# Side-chain changes in a minibinder against a bacterial transposase

A surface that mixes hydrophobic side chains, charged groups and exposed backbone poses a chemical problem: a binder must cover the nonpolar parts while compensating any polar groups that it separates from water. The site examined here, formed by helices, strands and loops of a bacterial transposase, was such a surface.

Target sequence: MTSIDLLKFMLPDFLVDHFEVVSANDTEEILHLYFEEKIKPPKEFDTLELVSKGFQDEITIQDFPLRGKLVYLHIKRRRWTNKSNGEIIKRDWTLVAKGTRMTEEFAAFLKEINR

Starting minibinder, 94 residues: HLSSKEFIEKLLSEIAEYKADFEKFKEELPEGVKANNKAFDKLEELLKSGKSRKEIKDEFSDFVADALEKGEKISGIVIGGLLTDLRNWVAEEQ

Predicted complex (target, then binder):
């Protein structure tokens, strides 16, 4: 079992449901976690024909220390293109929050990833 | 499945670890991170109170919601994890 696999057991469901943990950089005093949004398009736009358009700019969040280390979360959210009109589509994280049982626990994280 | 006593002891131990981590790094942490210590103190109080699982979960959730409304930087991973554990603990009683 890899270090990344073990970390997944410690992470909240909303993170592992919507993001892949693609790498971790674990030093003596600092833990860096790298997340990429899963490629499945937002279901609120499921009537549209969407094509993946890669990632938005990475954001970095300093979180509370964990397991004796400072924690930095590096998050890449995705975007899609609507094939019919060329518009850029991004997941609406407020709709994700409404659909989860963790809305209150999710709110602080959502505030950071919606900046 | 853990007994209520075992669950409470587990959470109190986890909170002690988080507080130790805060003390280790407090000079390097943003001022807003201190709000998480208030949440830890509140949960400790509730876990020692003798209240029901549902009361503990609901009161802690309300405390966290109030802190977020005030703009405090509550950790999604650490505090979110504790709230998830409490929710599952309540669900086991159902």
């Amino acid at each position: 079992m890899t270090s990344i696999d073990l970390l997944k057991f410690m992470l909240p469901d909303f993170l592992v449901d919507h993001f892949e943990v693609v790498s971790a950089n674990d030093t003596e005093e600092i833990l860096h976690l790298y997340f990429e949004e899963k490629i499945k398009p937002p279901k609120e736009f499921d009537t549209l024909e969407l094509v993946s358009k890669g990632f938005q700019d990475e954001i970095t969040i300093q979180d509370f220390p964990l397991r004796g280390k400072l924690v930095y979360l590096h998050i890449k959210r995705r975007r899609w293109t609507n094939k019919s009109n060329g518009e850029i589509i991004k997941r609406d994280w407020t709709l994700v929050a409404k659909g989860t049982r963790m809305t209150e626990e999710f709110a602080a994280f959502l505030k950071e990833i919606n900046r | 499945h853990l007994s209520s006593k075992e669950f409470i002891e587990k959470l109190l131990s986890e909170i002690a670890e988080y507080k130790a981590d805060f003390e280790k790094f407090k000079e390097e942490l943003p001022e807003g991170v201190k709000a998480n210590n208030k949440a830890f103190d509140k949960l400790e109080e509730l876990l020692k109170s003798g209240k029901s699982r549902k009361e503990i979960k609901d009161e802690f959730s309300d405390f966290v919601a109030d802190a977020l409304e005030k703009g405090e930087k509550i950790s999604g991973i650490v505090i979110g994890g504790l709230l998830t554990d409490l929710r599952n603990w309540v669900a086991e009683e159902q």

Each candidate was made from, and compared with, the best design so far, termed the reference. However plausible, all structures and binding effects described here were computed rather than measured.

## Leucine in place of Asp21

As far as binding the target went, leucine in place of Asp21 was predicted to be detrimental. In binder helix 1, the aspartate had rested against target Pro65 and hydrogen-bonded to the backbone of Arg67 and Gly68. The candidate could not be placed reliably, plausibly because a leucine side chain cannot form those bonds.

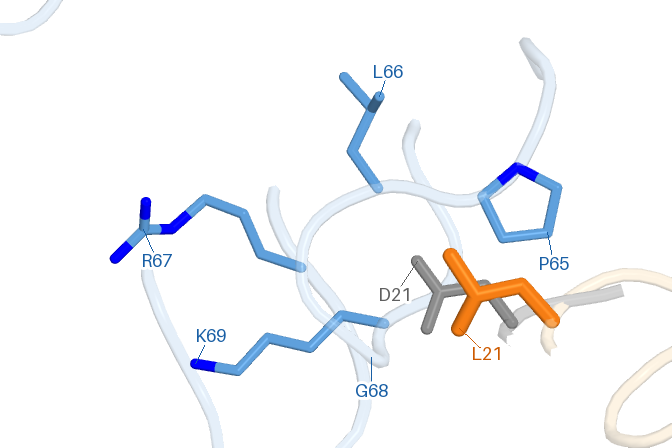
Leucine (orange) in place of Asp21 (gray), beside target residues Pro65 to Lys69 (blue). These views use one predicted model apiece and draw its polar contacts as dashes; the text follows the consensus of the predictions, so the two can differ.

## Glutamine in place of Asp21

Given glutamine at the same position, binding was expected to diminish, and the binder's placement was again uncertain. Glutamine can form hydrogen bonds, so the target loop probably favored the shorter reach or negative charge of aspartate.

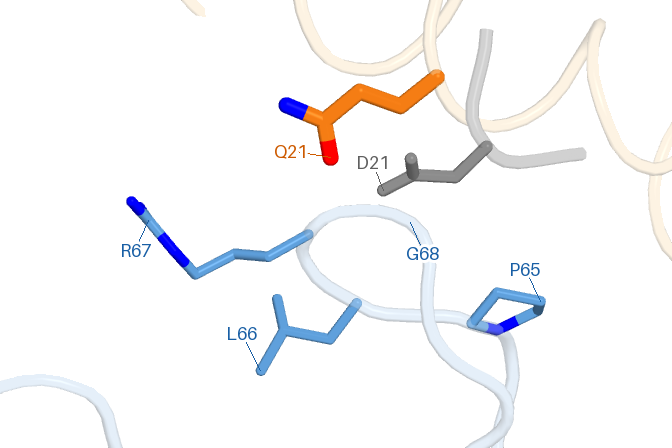
Glutamine in place of Asp21, beside target residues Pro65 to Gly68.

## Leucine in place of Glu28

With leucine in place of Glu28 in helix 1, the binder ended up with worse predicted binding. Glutamate had lain against target Leu70, seemingly a suitable neighbor for leucine, yet no dependable complex emerged. That contact did not explain the loss.

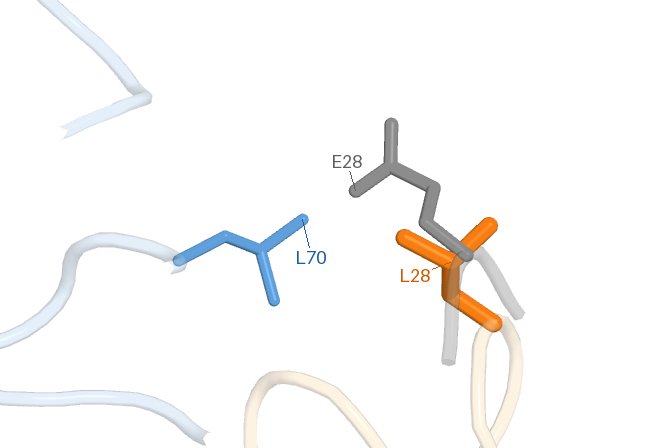
Leucine in place of Glu28, with target Leu70.

## Alanine in place of Gly71

For predicted binding, alanine in place of Gly71 was beneficial, and this candidate became the reference. The loop glycine had grazed target Lys111, whereas alanine made no persistent target contact, and binder Leu29 lost touch with target Leu70. The contacts left the gain unexplained, although alanine may have stiffened the loop.

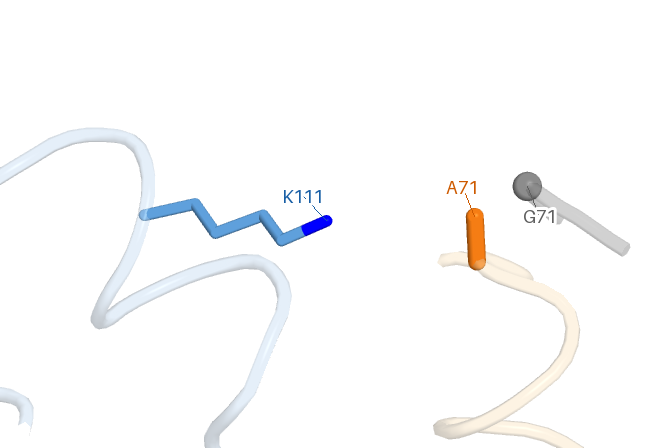
Alanine in place of Gly71, with target Lys111.

## Glutamate in place of Val78

Given glutamate in place of Val78, binding was expected to diminish greatly. The valine in helix 4 had leaned on target Phe64, and the candidate had no reliable placement. Burying a carboxylate beside that aromatic ring would probably cost hydration with little in return.

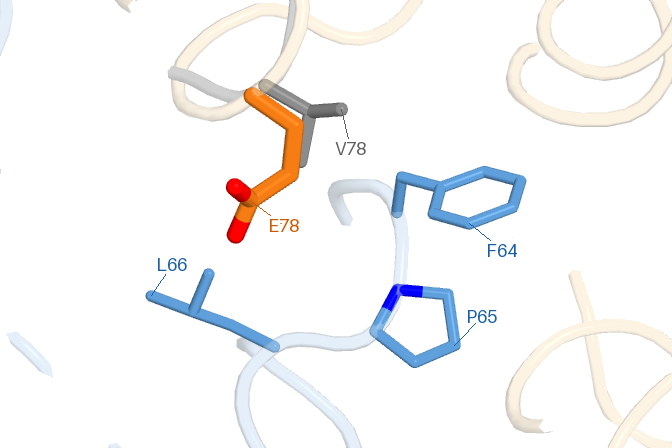
Glutamate in place of Val78, laid onto the earlier pose, with target Phe64, Pro65 and Leu66.

## Leucine in place of Phe22

As for leucine in place of Phe22, predicted binding ended up far worse. The helix 1 phenylalanine had met target Phe64, while the leucine candidate could not be positioned with confidence. Both residues are hydrophobic, so the branched shape of leucine may have fitted poorly.

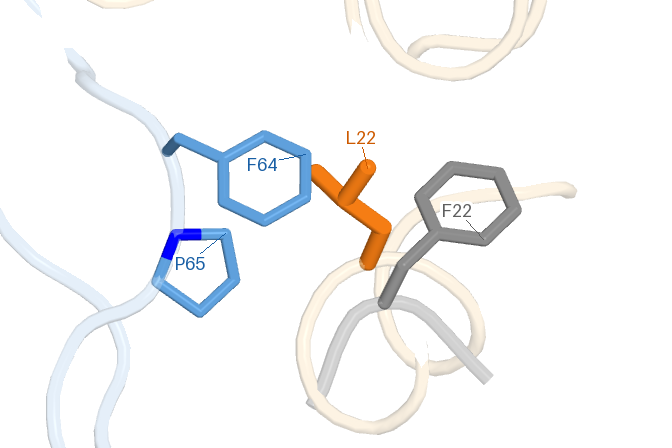
Leucine in place of Phe22, laid onto the earlier pose, with target Phe64 and Pro65.

## Isoleucine in place of Gly76

In terms of modelled binding, isoleucine in place of Gly76 was highly beneficial, and it joined Ala71 in the reference. At the start of helix 4, glycine had only brushed the target. Isoleucine reached target Phe14, Ile61, Ala108 and Phe109, and its backbone hydrogen-bonded to Asp63, suggesting that it filled a vacant hydrophobic pocket. Elsewhere, binder Leu29 regained target Leu70, binder Val64 met target Glu104, and binder Lys73 bonded to the backbone of target Gln62.

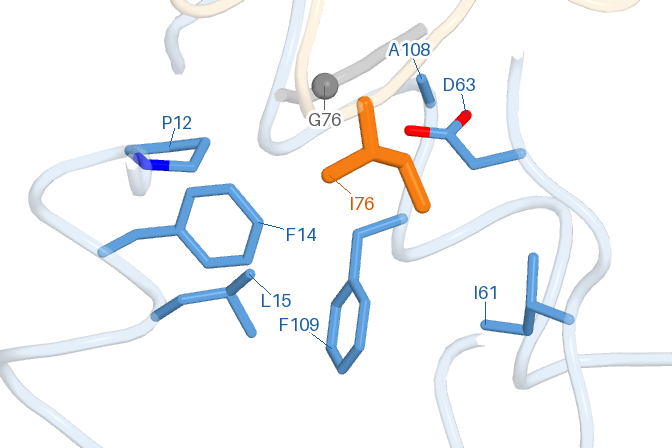
Isoleucine in place of Gly76, with target residues including Phe14, Ile61, Asp63, Ala108 and Phe109.

## Glutamate in place of Lys34

Given glutamate in place of Lys34 in helix 2, weaker binding was expected. Neither residue held a steady target contact, but the binder shifted. Its Thr84 gained target Asp13, while its Glu28 lost target Gln62 and Leu70, and its Leu29 also left Leu70. The charge reversal presumably acted indirectly.

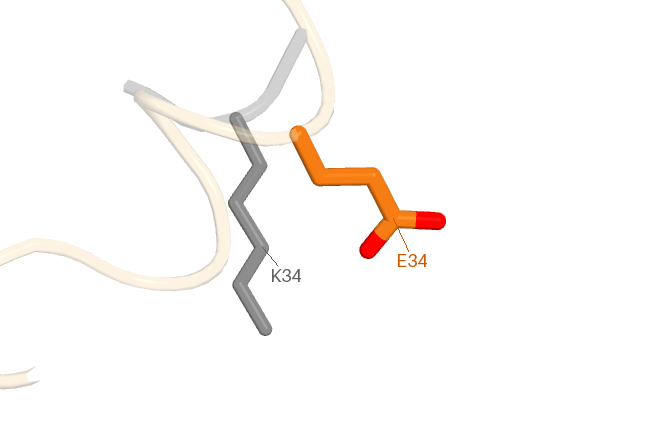
Glutamate in place of Lys34, with the old binder laid onto the new pose and no target residue close enough to draw.

## Lysine in place of Gly80

With lysine in place of Gly80 in helix 4, computed binding ended up far worse. Glycine had scarcely reached target Glu105, whereas lysine hydrogen-bonded to the backbone of target Phe9 and Leu11 and lay against Leu11 and Pro12. However, binder Ile76 exchanged target Phe14 for Pro12, so the added bulk may have disturbed the seating of the helix.

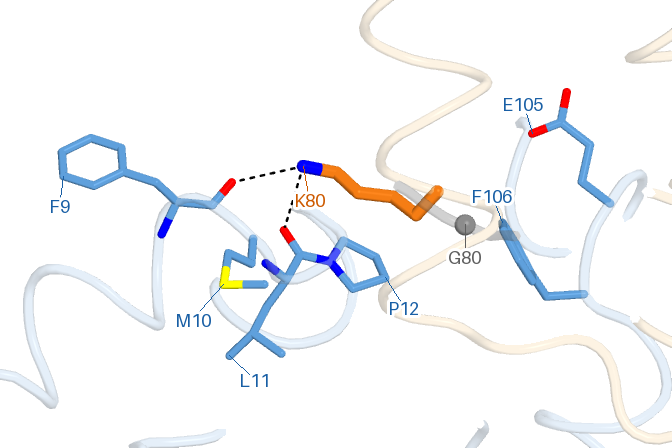
Lysine in place of Gly80, with target Phe9 to Pro12, Glu105 and Phe106.

## Alanine in place of Tyr18 and glutamate in place of Val64

As far as predicted binding went, alanine at 18 together with glutamate at 64 was strongly detrimental. Binder Tyr18 in helix 1 had skimmed target Phe64, Pro65 and Leu66, and binder Val64 in helix 3 had touched target Glu104. No trustworthy complex resulted. Lost aromatic bulk or repulsion between glutamates could have contributed, but neither change was tested alone.

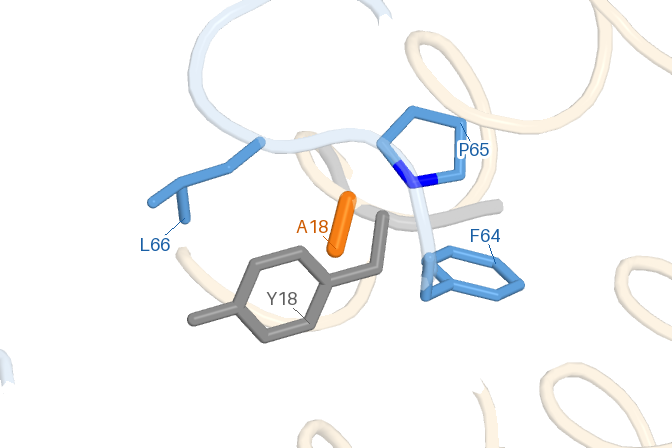
Alanine in place of Tyr18, laid onto the earlier pose, with target Phe64, Pro65 and Leu66.

## Arginine in place of Ala65 and methionine in place of Ile77

Given arginine at 65 and methionine at 77, binding was expected to diminish. In helix 3, arginine lost alanine's faint contact with target Glu104. In helix 4, methionine kept isoleucine's contacts with target Pro12 and Leu73 and its backbone bond to Asp63, adding Leu11. Binder Arg87 gained a salt bridge to target Asp13, but binder Lys57 approached target Arg101, a possible repulsion. The loss could not be assigned to either change.

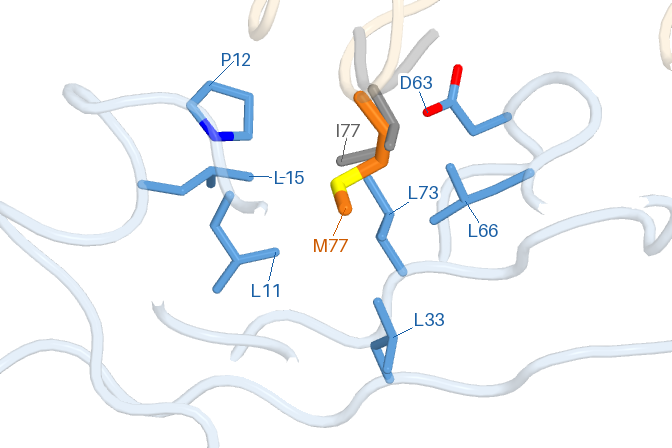
Methionine in place of Ile77, with target residues including Leu11, Pro12, Asp63 and Leu73.

## Glutamine in place of Asp21 and tyrosine in place of Ser75

As for glutamine at 21 combined with tyrosine at 75, predicted binding ended up far worse. Glutamine lost aspartate's bonds to the backbone of target Arg67 and Gly68. In the binder loop, tyrosine lay against target Asp63 and Phe64 without serine's hydrogen bond to Asp63, and the binder shifted. Glutamine alone had been unfavorable, and losing a second polar anchor may have compounded the effect.

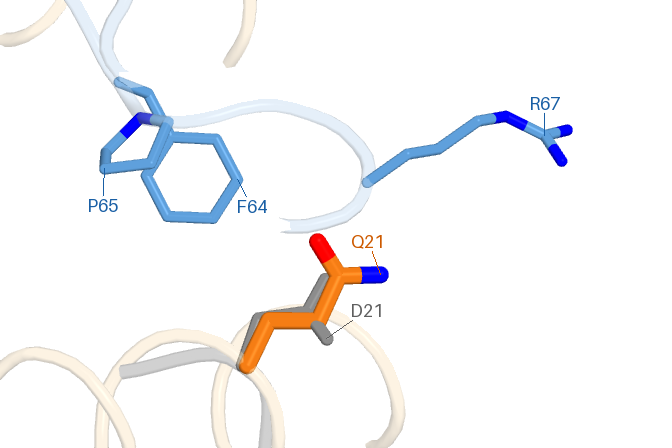
Glutamine in place of Asp21, with the old binder laid onto the new pose, beside target Phe64, Pro65 and Arg67.

## Glycine in place of Phe22 and lysine in place of Gly81

For modelled binding, glycine at 22 together with lysine at 81 was beneficial, and both entered the reference. Gly81 in helix 4 had lacked a stable partner, whereas lysine, largely hydrocarbon along its length, lay against target Met10, Leu11 and Pro12. Gly22 retained little of phenylalanine's contact with target Phe64, but binder Asp21 gained packing with target Leu66 and Arg67, as did binder Lys24 with target Gly68. Glycine, unlike leucine, may have let helix 1 settle closer, or lysine may have outweighed the loss of the ring.

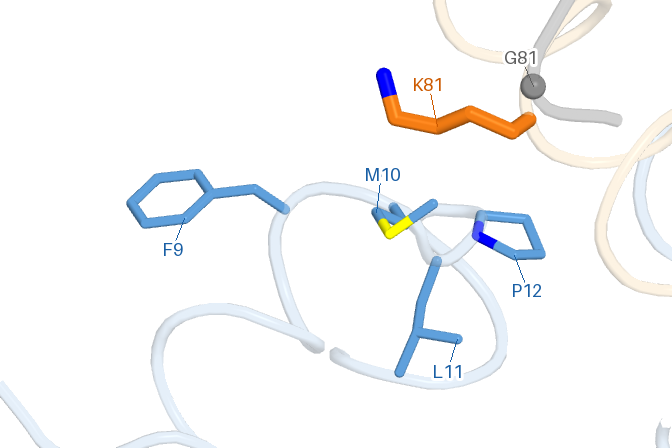
Lysine in place of Gly81, with target Phe9, Met10, Leu11 and Pro12.

## Tyrosine in place of Leu29 and glutamate in place of Leu68

Given tyrosine at 29 and glutamate at 68, expected binding was essentially unaltered, and neither was kept. The loop tyrosine hydrogen-bonded to the backbone of target Gln62 but lacked leucine's contact with Leu70. In helix 3, glutamate preserved contacts with target Ala107 and Ala108 and formed a salt bridge with Lys111. The new polar bonds may merely have offset lost packing and hydration.

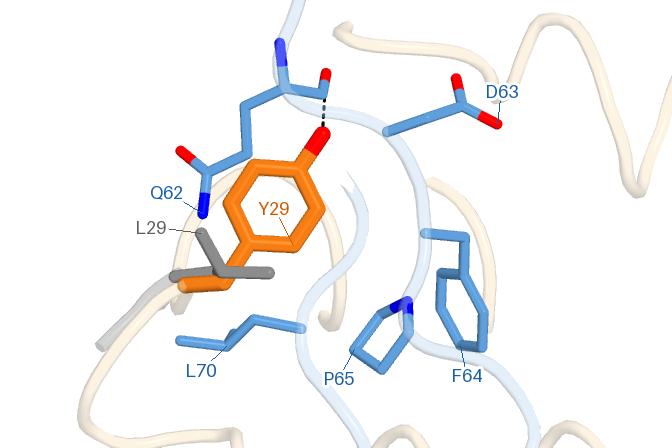
Tyrosine in place of Leu29, with target Gln62 to Pro65 and Leu70.

## Phenylalanine in place of Ser75

With phenylalanine in place of Ser75, the binder ended up with worse predicted binding. The ring touched target Gln62, Asp63 and Phe64 but could not reproduce serine's hydrogen bond to Asp63. Consistent with the tyrosine candidate, a small hydroxyl-bearing residue seemed to suit that carboxylate better than an aromatic one.

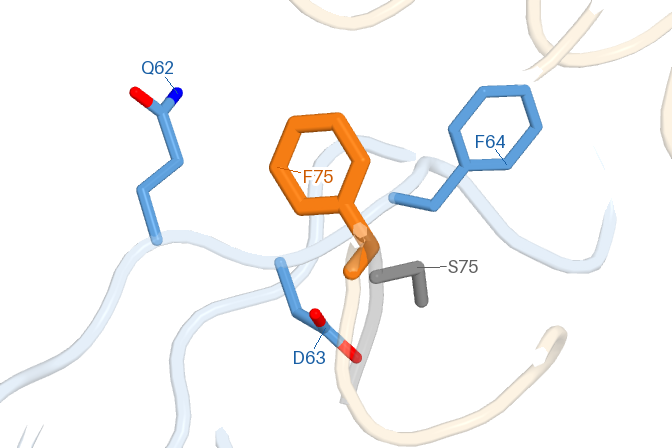
Phenylalanine in place of Ser75, with target Gln62, Asp63 and Phe64.

## Aspartate in place of Phe25 and tyrosine in place of Leu83

In terms of computed binding, aspartate at 25 with tyrosine at 83 was severely detrimental. Phe25 in helix 1 had spanned target Pro65, Gly68, Lys69 and Leu70. Aspartate kept Pro65 and Leu70 and bonded to target Gln62, but binder Lys24 and Leu29 lost contacts with that loop. In helix 4, tyrosine retained leucine's contacts with target Glu104 and Glu105. Reduced coverage of the loop was a plausible cause, although the changes were not separated.

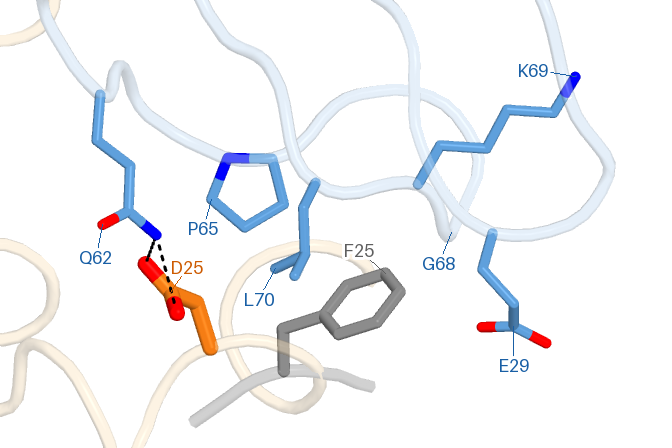
Aspartate in place of Phe25, with target residues including Gln62, Pro65, Gly68, Lys69 and Leu70.

## Arginine in place of Gly80

Given arginine in place of Gly80, binding was expected to diminish. Where glycine had lightly touched target Pro12 and Glu105, arginine pressed against Pro12 and Phe106. Binder Ile77 gained contacts, but binder Leu29 lost target Gln62 and Leu70, and binder Ser61 lost target Glu104. As with lysine, a long cationic side chain appeared to disturb the fit elsewhere.

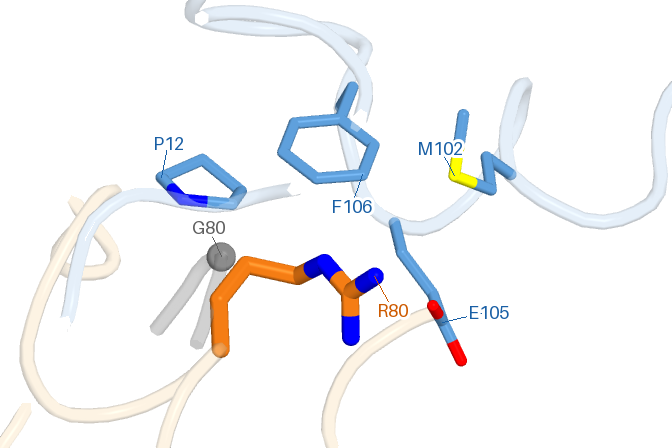
Arginine in place of Gly80, with target Pro12, Met102, Glu105 and Phe106.

## Threonine in place of Ile77

As for threonine in place of Ile77, predicted binding ended up about as before, and the reference stood. Threonine, β-branched like isoleucine, kept the contacts with target Leu11 and Leu73 and the backbone bond to Asp63. An added hydrogen bond to Asp63 perhaps compensated for its smaller hydrophobic surface.

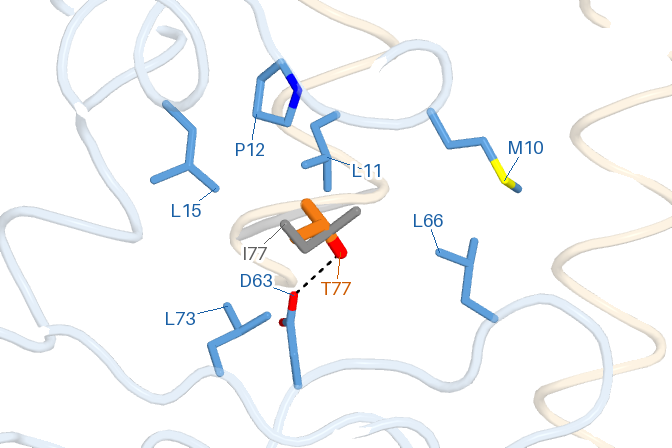
Threonine in place of Ile77, with target residues including Leu11, Asp63 and Leu73.

## The resulting design and the preferences of the site

The best design carried glycine in place of Phe22, alanine in place of Gly71, isoleucine in place of Gly76 and lysine in place of Gly81. It was predicted to bind far better than the starting design.

Final sequence: HLSSKEFIEKLLSEIAEYKADGEKFKEELPEGVKANNKAFDKLEELLKSGKSRKEIKDEFSDFVADALEKAEKISIIVIGKLLTDLRNWVAEEQ

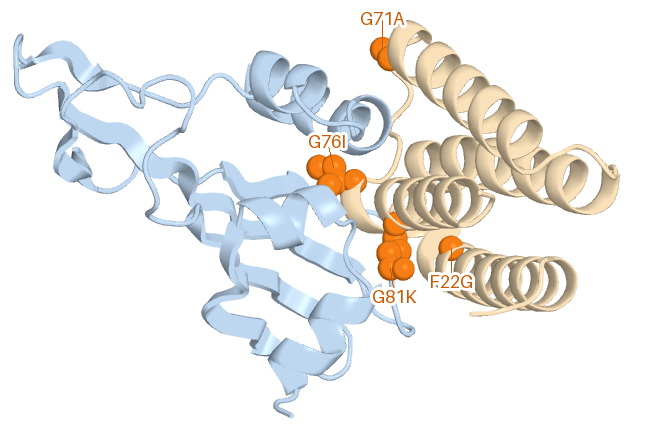
The final complex, with the target pale blue, the binder pale orange and side chains differing from the start as orange spheres.

The predictions favored a hydrophobic core centered on binder helix 4: isoleucine at 76 against target Ile61, Ala108 and Phe109, a β-branched residue at 77, and valine at 78 against target Phe64. Short polar side chains served as anchors, Asp21 to the backbone of target Arg67 and Gly68, and Ser75 to target Asp63. Binder Phe25 and Leu29 covered target Pro65 and Leu70, while binder Arg87 paired with target Asp13 and Glu105. Alanine was preferred to glycine at 71, and Lys81 with Gly22 was favored as a pair.

The predictions argued against longer or nonpolar replacements for binder Asp21, aromatic residues at 75, a carboxylate at 78 and long cationic side chains at 80. For less evident reasons, they also disfavored leucine at 22 or 28 and glutamate at 34. Overall, they favored filling vacant hydrophobic space while leaving the polar anchors intact.